Designing a minibinder against MraZ

The target is the transcriptional regulator MraZ from Lactobacillus helveticus: MFMGEYHHNLDNKGRLIIPAKLRDQIENKMVFTRGMEGCIFGYSMEEWQKIEAKLAKLPLTKRNTRKFMRLFYSGAMESEFDKQGRVNFTSTLKAHAGLIKECVIIGVSDRIEIWAKERWDSFEEEANEDYDDIAENLDDIEL

The starting binder has 67 residues: SVDDIYIYAKLLSLEDESEEEVKAYLKKYSGISYETYLKYKERWENGKTADEEMEVFWELMEEVRRQ

Folding the sequences together gives this model.
Amino acid sequence: MFMGEYHHNLDNKGRLIIPAKLRDQIENKMVFTRGMEGCIFGYSMEEWQKIEAKLAKLPLTKRNTRKFMRLFYSGAMESEFDKQGRVNFTSTLKAHAGLIKECVIIGVSDRIEIWAKERWDSFEEEANEDYDDIAENLDDIEL
Amino acid sequence: SVDDIYIYAKLLSLEDESEEEVKAYLKKYSGISYETYLKYKERWENGKTADEEMEVFWELMEEVRRQ
Repeated sequence: MFMGEYHHNLDNKGRLIIPAKLRDQIENKMVFTRGMEGCIFGYSMEEWQKIEAKLAKLPLTKRNTRKFMRLFYSGAMESEFDKQGRVNFTSTLKAHAGLIKECVIIGVSDRIEIWAKERWDSFEEEANEDYDDIAENLDDIEL
Repeated sequence: SVDDIYIYAKLLSLEDESEEEVKAYLKKYSGISYETYLKYKERWENGKTADEEMEVFWELMEEVRRQ
């Protein structure tokens, strides 16, 4: 189970340390994909095998299934961690996530997520503002 | 989760199913309306670049999560 929030920078060769607390639960490799909201998802090999088994049940005769499979798999990479616990993401994944320097790595139960710090900060600010009861539940008290 | 990715990819694969079959799947697994599903399906099918198509996929996942 992955949890926690960690802050690391890309090094001068564009590599990112994955925190030991996240790596120690898994084998020495991970699969990274395009993630939702412009981040990178990272899956253990065990979890990736479950994803593949589920996706194998989708009907390849459907145009939208083939299109999804192409987009999902073409953006994926399998990577071993180096001796220092680092990954060098593909240029495709770095561009998708906007990774330049400062990164945030989080554990989200069955996956990790890698964010550009600017995007993570924006997500947190928006999440705090989107609690849907701003106008409807509390503003009625003033009126 | 693994099931979230499957559900969203499955929603996009319902392109030839009857309205009744799609509505049953939407009610059971997603909570979005049939009209909303048709909007995303049309955008997905008419996308011209990988970025456009992935954007539709992510927006659909966000819509399902809001339910």

The target site is largely helical. Its hydrophobic residues include Met36, Ile51, Leu55, Leu58, Phe68, Leu71 and Phe72, and its polar ones include Arg34, Lys54, Lys62, Arg63, Asn64 and Lys67. The binder meets it mainly through helices 1, 3 and 4.

All structures and effects on binding here are computed predictions, not measurements. Each step is compared with the parent, the best design so far, and its substitutions carry forward only if it improves on that parent. Substituted residues always belong to the binder, and the partners they touch to the target.

1. Problem: Ser13 grazes target Pro59, Lys62 and Thr65, while Trp58 rests on Gly35 and Met36. What do S13V and W58T do? Solution: Predicted binding is reduced, and no reliable pose emerges. Losing the large aromatic ring may be costly, but neither substitution is tested alone.

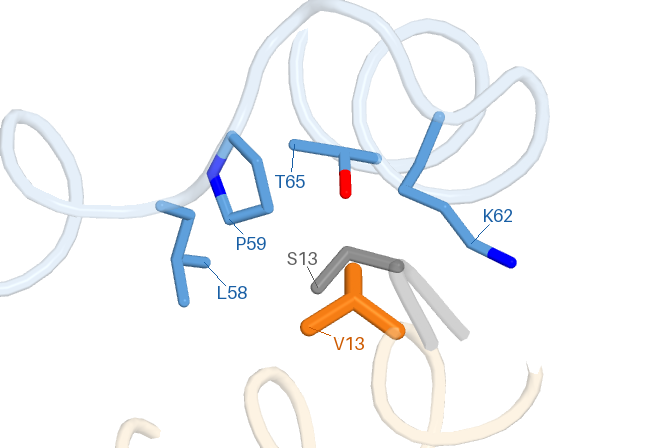
S13V near target Pro59, Lys62 and Thr65, with the old side chain gray, the new one orange and target residues blue. Here and below, any dashes link polar atoms that lie close in one sampled model; the discussion ignores those that don't recur across predictions.

2. Problem: Glu15 lies against target Lys62 and Asn64 and hydrogen-bonds to Asn64 and the Arg63 and Asn64 backbone. How does E15Q fare with S13N, at the lightly engaged Ser13? Solution: The pair is disfavored by the calculation. The binder cannot be placed with confidence, so contacts offer no explanation.

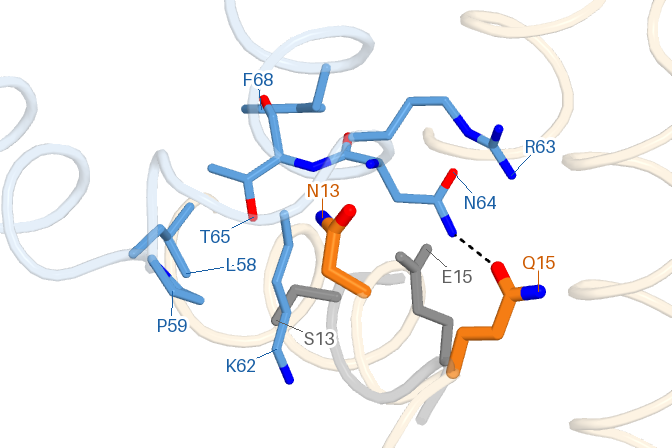
S13N and E15Q near target Lys62, Arg63, Asn64 and Thr65.

3. Problem: Ser1 brushes target Asp110, Ser13 brushes Thr65, and Phe57 packs against Phe68. What follows from S1E, S13E and F57D? Solution: The set is expected to hurt, and its pose is uncertain. One plausible cost is putting a carboxylate against a hydrophobic ring.

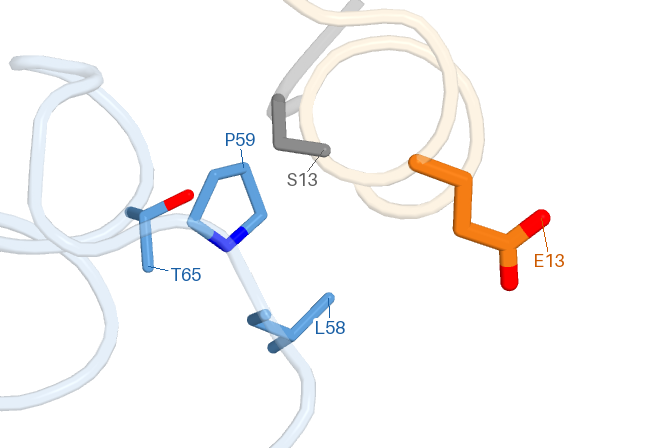
S13E, laid onto the parent's pose, near target Leu58, Pro59 and Thr65.

4. Problem: Ala9 sits against target Leu58 and Phe68, while Ser1 and Ala50 just reach Asp110 and Leu71, respectively. What do S1R, A9L and A50M do? Solution: They are computed to be unfavorable. No dependable pose results, though larger side chains may crowd spaces that alanine fits.

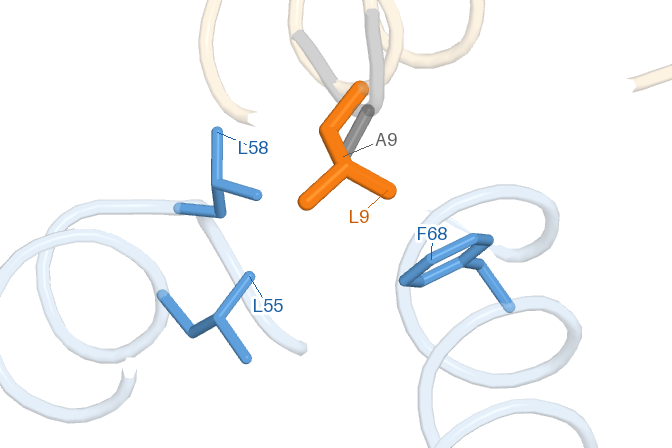
A9L near target Leu55, Leu58 and Phe68.

5. Problem: Glu53 forms a salt bridge with target Lys67 and touches Leu71, Trp58 covers Gly35 and Met36, and Ser1 and Glu17 make only glancing contact. How do S1P, E17Q, E53Y and W58M fare? Solution: Predicted binding is reduced, with the placement unresolved. Removal of Trp58 is again a suspect, though not isolated.

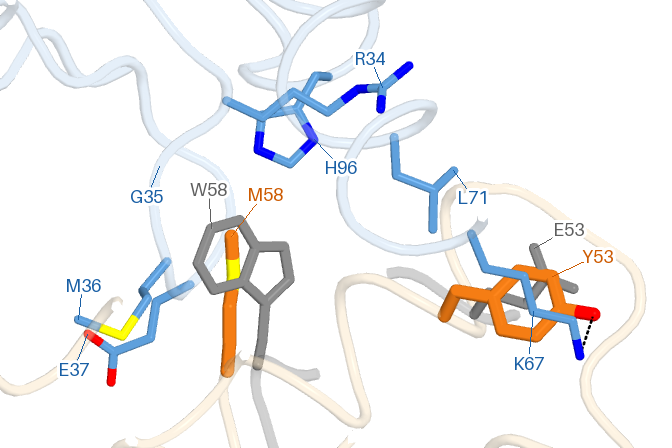
W58M and E53Y near target Gly35, Met36, Lys67 and Leu71.

6. Problem: Both Glu15 and the backbone of Leu12 hydrogen-bond to target Asn64. What is expected of L12Y with E15K? Solution: The calculation disfavors them and yields no trustworthy pose. The lysine may be repelled by target Lys62 and Arg63, or the tyrosine may fit poorly.

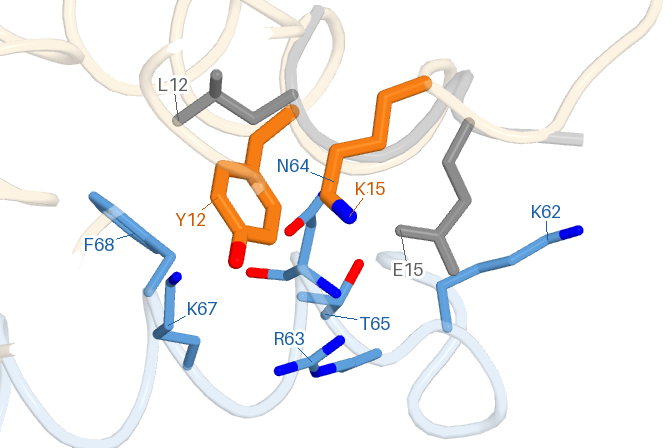
E15K and L12Y, laid onto the parent's pose, near target Lys62, Arg63 and Asn64.

7. Problem: Thr49, in a loop, has no lasting target contact, while Glu53 pairs with Lys67 and touches Leu71. What do T49S and E53Q do? Solution: Predicted binding is improved, and both carry forward. Gln53 keeps Leu71 but gives up Lys67, so that salt bridge appears dispensable. The contacts do not explain the gain.

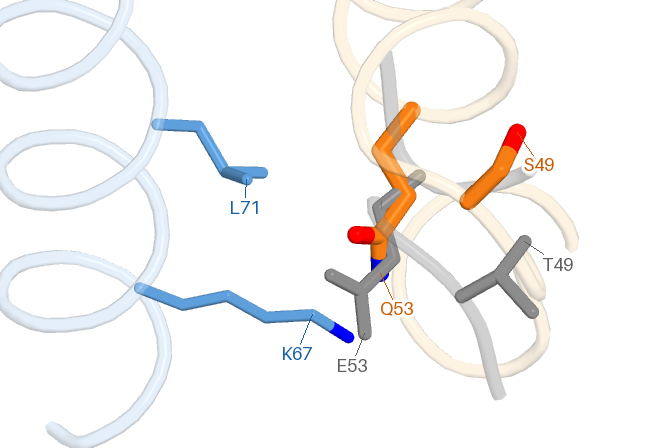
E53Q and T49S with target Lys67 and Leu71.

8. Problem: Asp3 pairs with target Lys54, Lys10 lies on Leu58, Glu55 hydrogen-bonds to the Glu37 backbone, and Tyr8 has no steady partner. How do D3E, Y8A, K10M and E55Q fare? Solution: They are strongly favored by the calculation, and all enter the parent. These positions keep their contacts while others shift: binder Ser13 gains Thr65 and binder Asp51 gains His96, but binder Ala9 loses Leu58. Methionine plausibly suits Leu58 better than lysine, and glutamine may ease repulsion near Glu37, though credit cannot be assigned.

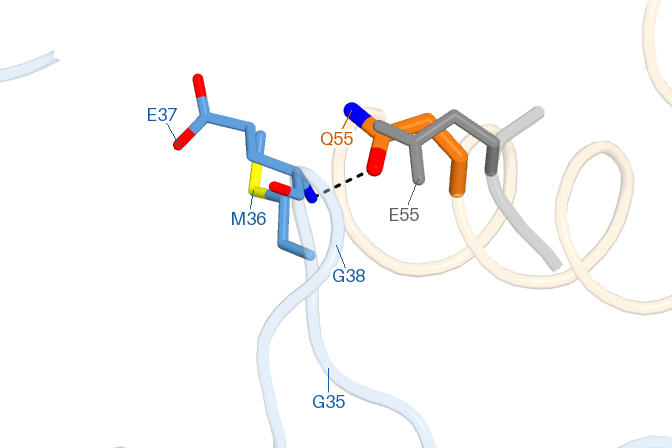
E55Q near target Met36 and Glu37.

9. Problem: Ser13 touches target Asn64 and Thr65, Glu15 bonds to the Arg63 and Asn64 backbone, and Met54 meets Arg34, Leu71 and Phe72. What follows from S13T, E15D and M54I? Solution: Predicted binding is essentially unchanged, so the parent stays. Most contacts survive. Asp15 adds a hydrogen bond to Asn64, perhaps offsetting the loss of packing on Phe72 and of the salt bridge from binder Asp51 to Arg34.

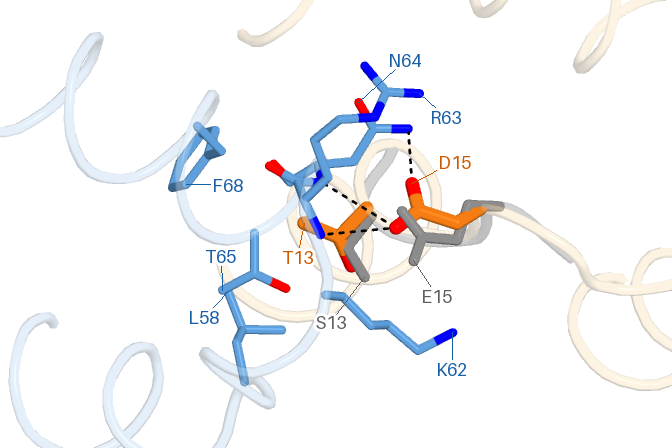
E15D and S13T near target Arg63, Asn64 and Thr65.

10. Problem: Val2 contacts target Lys50, Ile51 and Lys54, Glu3 pairs with Lys54, and Ser13 and Glu15 engage the stretch from Lys62 to Thr65. What do V2F, E3I, S13Q and E15V do? Solution: They are expected to hurt. Phe2 keeps the same partners, Gln13 bonds to Thr65 and Val15 touches Asn64, but Ile3 makes no steady contact. The missing Lys54 salt bridge may contribute.

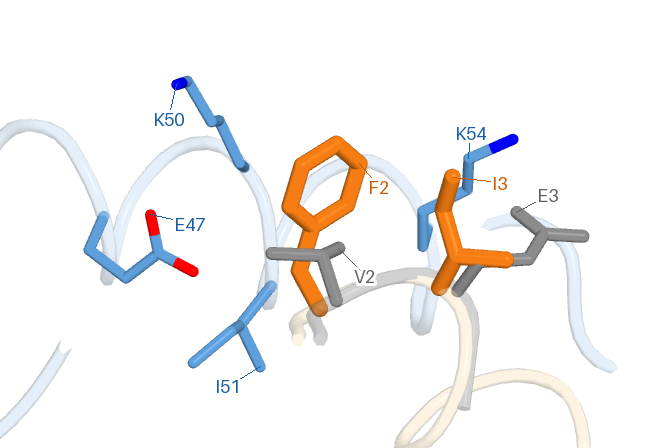
V2F and E3I near target Lys50, Ile51 and Lys54.

11. Problem: Ile5 touches target Ile51, Glu15 bonds to the Arg63 and Asn64 backbone, and Met61 has no stable partner. How do I5L, E15V and M61V fare? Solution: They are computed to be favorable and give the new parent. Leu5 reaches both Ile51 and Leu55, Val15 rests on Asn64, and helix 1 gains contacts with Lys57, Leu58 and Pro59. Better packing may outweigh the lost hydrogen bonds.

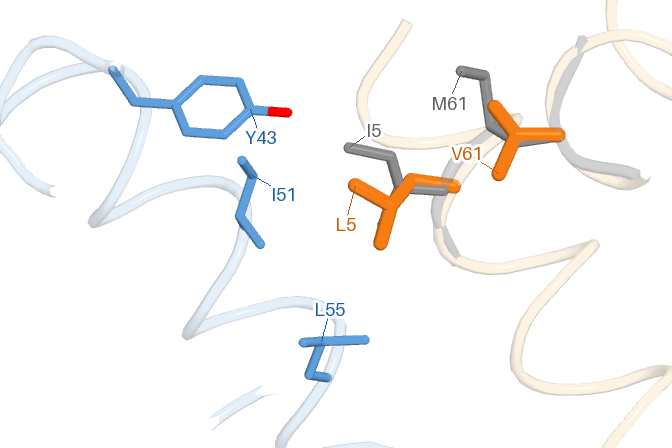
I5L and M61V with target Tyr43, Ile51 and Leu55.

12. Problem: Val2 contacts target Lys50, Ile51 and Lys54. Trp44 bonds to Asn64 and covers Lys67, Phe68 and Leu71, while Asp51 engages Arg34 and His96. What do V2E, W44F and D51S do? Solution: Predicted binding is reduced. Glu2 sits near the like-charged target Glu47, Phe44 retains only Leu71, and Ser51 keeps His96 but loses the Arg34 salt bridge. Any of these could matter.

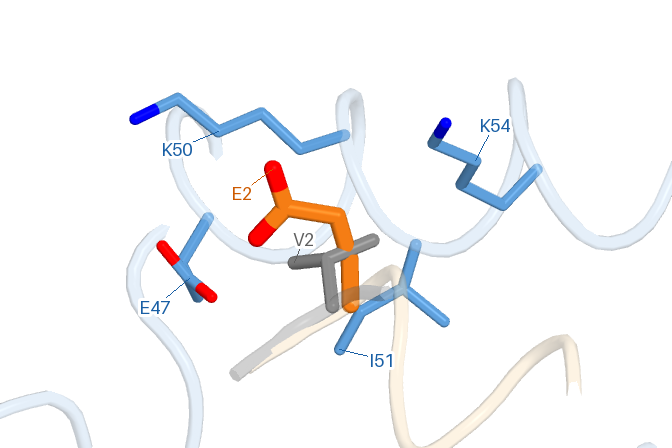
V2E near target Glu47, Lys50, Ile51 and Lys54.

13. Problem: Ser13 now hydrogen-bonds to target Thr65, and Phe57 packs against Phe68 and Phe72. What is expected of S13Q with F57M? Solution: The pair is strongly disfavored by the calculation. Gln13 moves to Pro59 and Asn64, and binder Trp44 loses its Asn64 bond. Met57 still touches both rings, but a flexible chain may support them less well than an aromatic one.

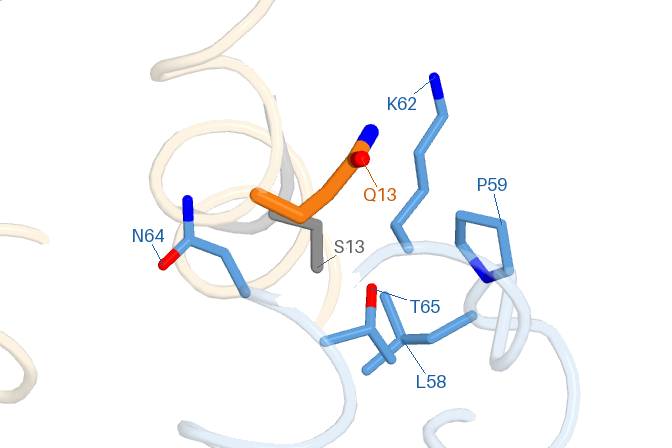
S13Q near target Pro59, Asn64 and Thr65.

14. Problem: Glu17 forms a salt bridge with target Lys62, and Gln55 bonds to the Glu37 backbone. How do E17I and Q55M fare? Solution: Predicted binding is greatly reduced. Neither new residue holds a contact, and helix 1 loses some packing. The likely reason is that nonpolar side chains cannot replace either polar link.

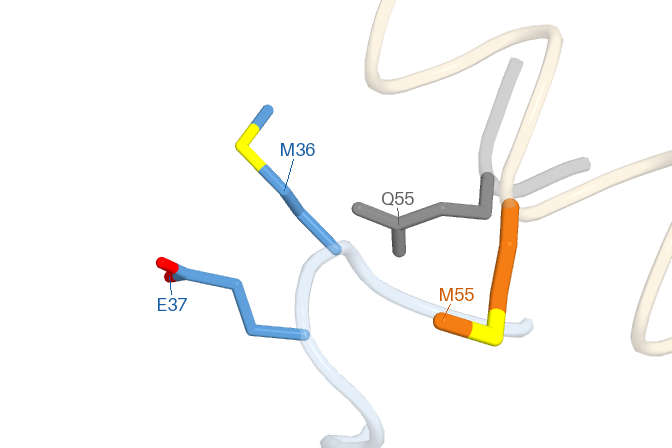
Q55M near target Met36 and Glu37.

15. Problem: Ala9 touches target Leu58 and Phe68, and Met10 touches Leu58 and Pro59. What do A9L and M10F do? Solution: They are expected to hurt considerably. Leu9 keeps its partners, but Phe10 misses Pro59, binder Leu5 loses Leu55, and binder Ser13 loses its Thr65 bond. Added bulk may displace helix 1, consistent with step 4.

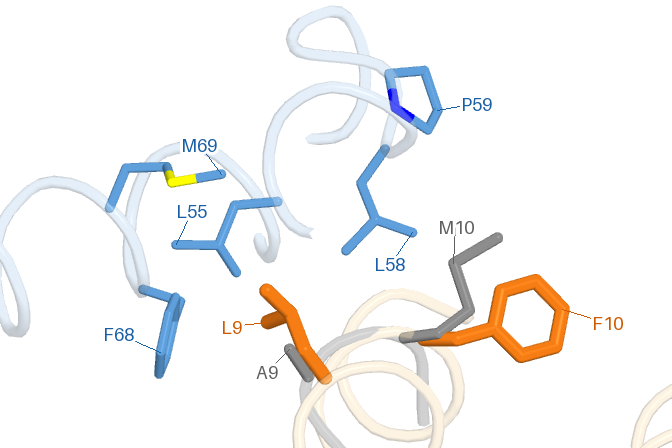
A9L and M10F near target Leu58, Pro59 and Phe68.

16. Problem: Leu5 meets target Ile51 and Leu55, Leu12 grazes Asn64, and Gln53 rests on Leu71. What follows from L5F, L12T and Q53L? Solution: Predicted binding is about unchanged, and the parent stays. Phe5 adds Phe68 and Phe72 and Leu53 adds Lys67, but binder Phe57 loses Phe72. The new ring may simply redistribute the packing.

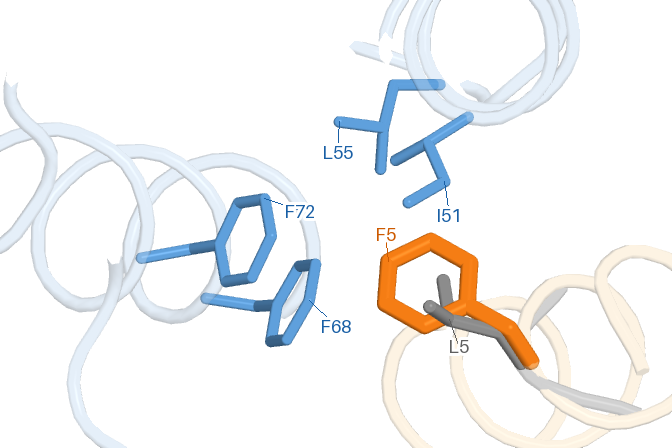
L5F near target Ile51, Leu55, Phe68 and Phe72.

17. Problem: Val2 sits by target Ile51, Trp44 spans Asn64, Lys67, Phe68 and Leu71, and Gln55 bonds to the Glu37 backbone. How do V2I, W44F and Q55D fare? Solution: They are computed to be highly unfavorable. Ile2 adds contact with Glu47, but Phe44 again keeps only Leu71, and Asp55 loses the backbone bond. Phenylalanine lacks the indole's hydrogen-bond donor, and aspartate may be too short.

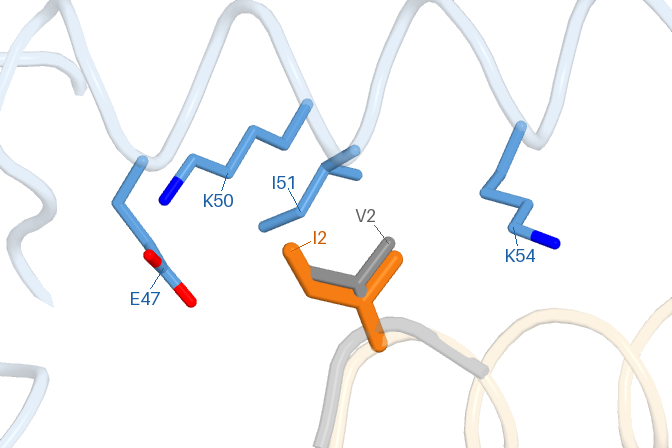
V2I near target Glu47, Lys50, Ile51 and Lys54.

18. Problem: Met54 lies against target Arg34, Leu71 and Phe72, and Phe57 against Phe68 and Phe72. What do M54R and F57L do? Solution: Predicted binding is sharply reduced, leaving no reliable pose. Arginine probably brings charge into a hydrophobic patch beside the positive Arg34, while leucine removes an aromatic surface.

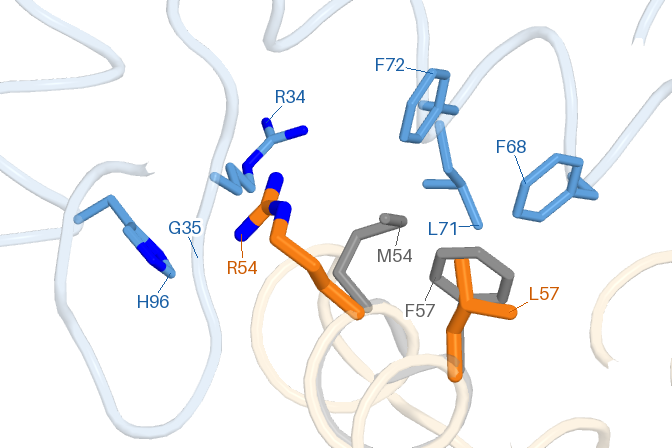
M54R and F57L, laid onto the parent's pose, near target Arg34, Phe68, Leu71 and Phe72.

19. Problem: Leu5 touches target Ile51 and Leu55, Asp16 pairs with Arg63 and bonds to Asn64, Gln53 touches Leu71, and Gln55 bonds to the Glu37 backbone. What is expected of L5M, D16V, Q53S and Q55E? Solution: The calculation strongly disfavors them. Val16 loses both polar links, Met5 trades Leu55 for Tyr43, and Ser53 hardly reaches Leu71, although Glu55 keeps its bond. Several losses probably add up.

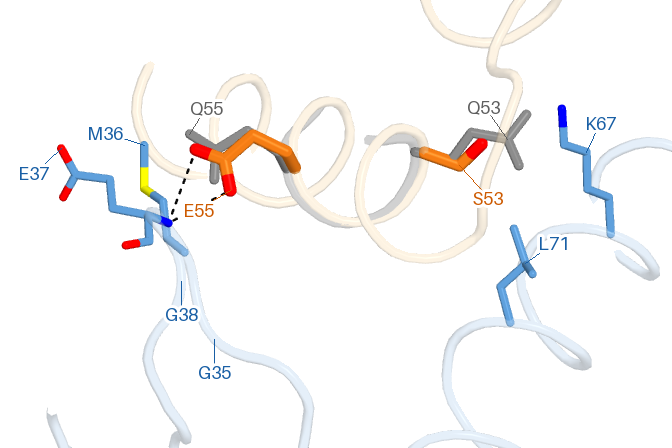
Q55E and Q53S near target Met36, Glu37, Lys67 and Leu71.

The best design comes from step 11 and carries D3E, I5L, Y8A, K10M, E15V, T49S, E53Q, E55Q and M61V. Its interface is confidently modelled, and predicted binding is greatly improved over the start.

Final sequence: SVEDLYIAAMLLSLVDESEEEVKAYLKKYSGISYETYLKYKERWENGKSADEQMQVFWELVEEVRRQ

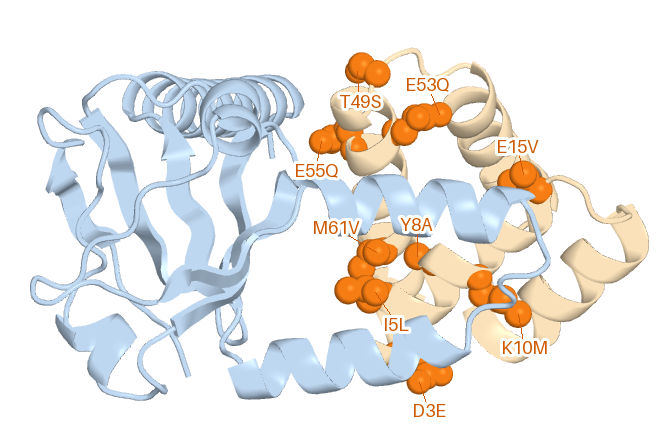
The final complex, with the target pale blue, the binder pale orange and side chains that differ from the start as orange spheres.

The predictions favor a hydrophobic center with polar links around it, although the role of each position is inferred from grouped substitutions. On binder helix 1, they favor Val2 and Leu5 against target Ile51, Tyr6 and Met10 against Leu58, and a small Ala9 facing Leu58 and Phe68. Binder Trp44, Met54, Phe57 and Trp58 supply large nonpolar surfaces for target Phe68, Leu71, Phe72 and Met36, and both tryptophans also form hydrogen bonds.

Around this center, the favored design pairs acidic binder residues with basic target ones: Glu3 with Lys54, Asp16 with Arg63, Glu17 with Lys62 and Asp51 with Arg34. Binder Ser13 hydrogen-bonds to Thr65, and binder Gln55 to the Glu37 backbone. Binder positions 5, 15 and 53 accept some variety. The predictions argue against added bulk at 9, charge at 54 or 57, replacing the aromatic residues at 44, 57 or 58, and nonpolar side chains at 3, 16, 17 or 55.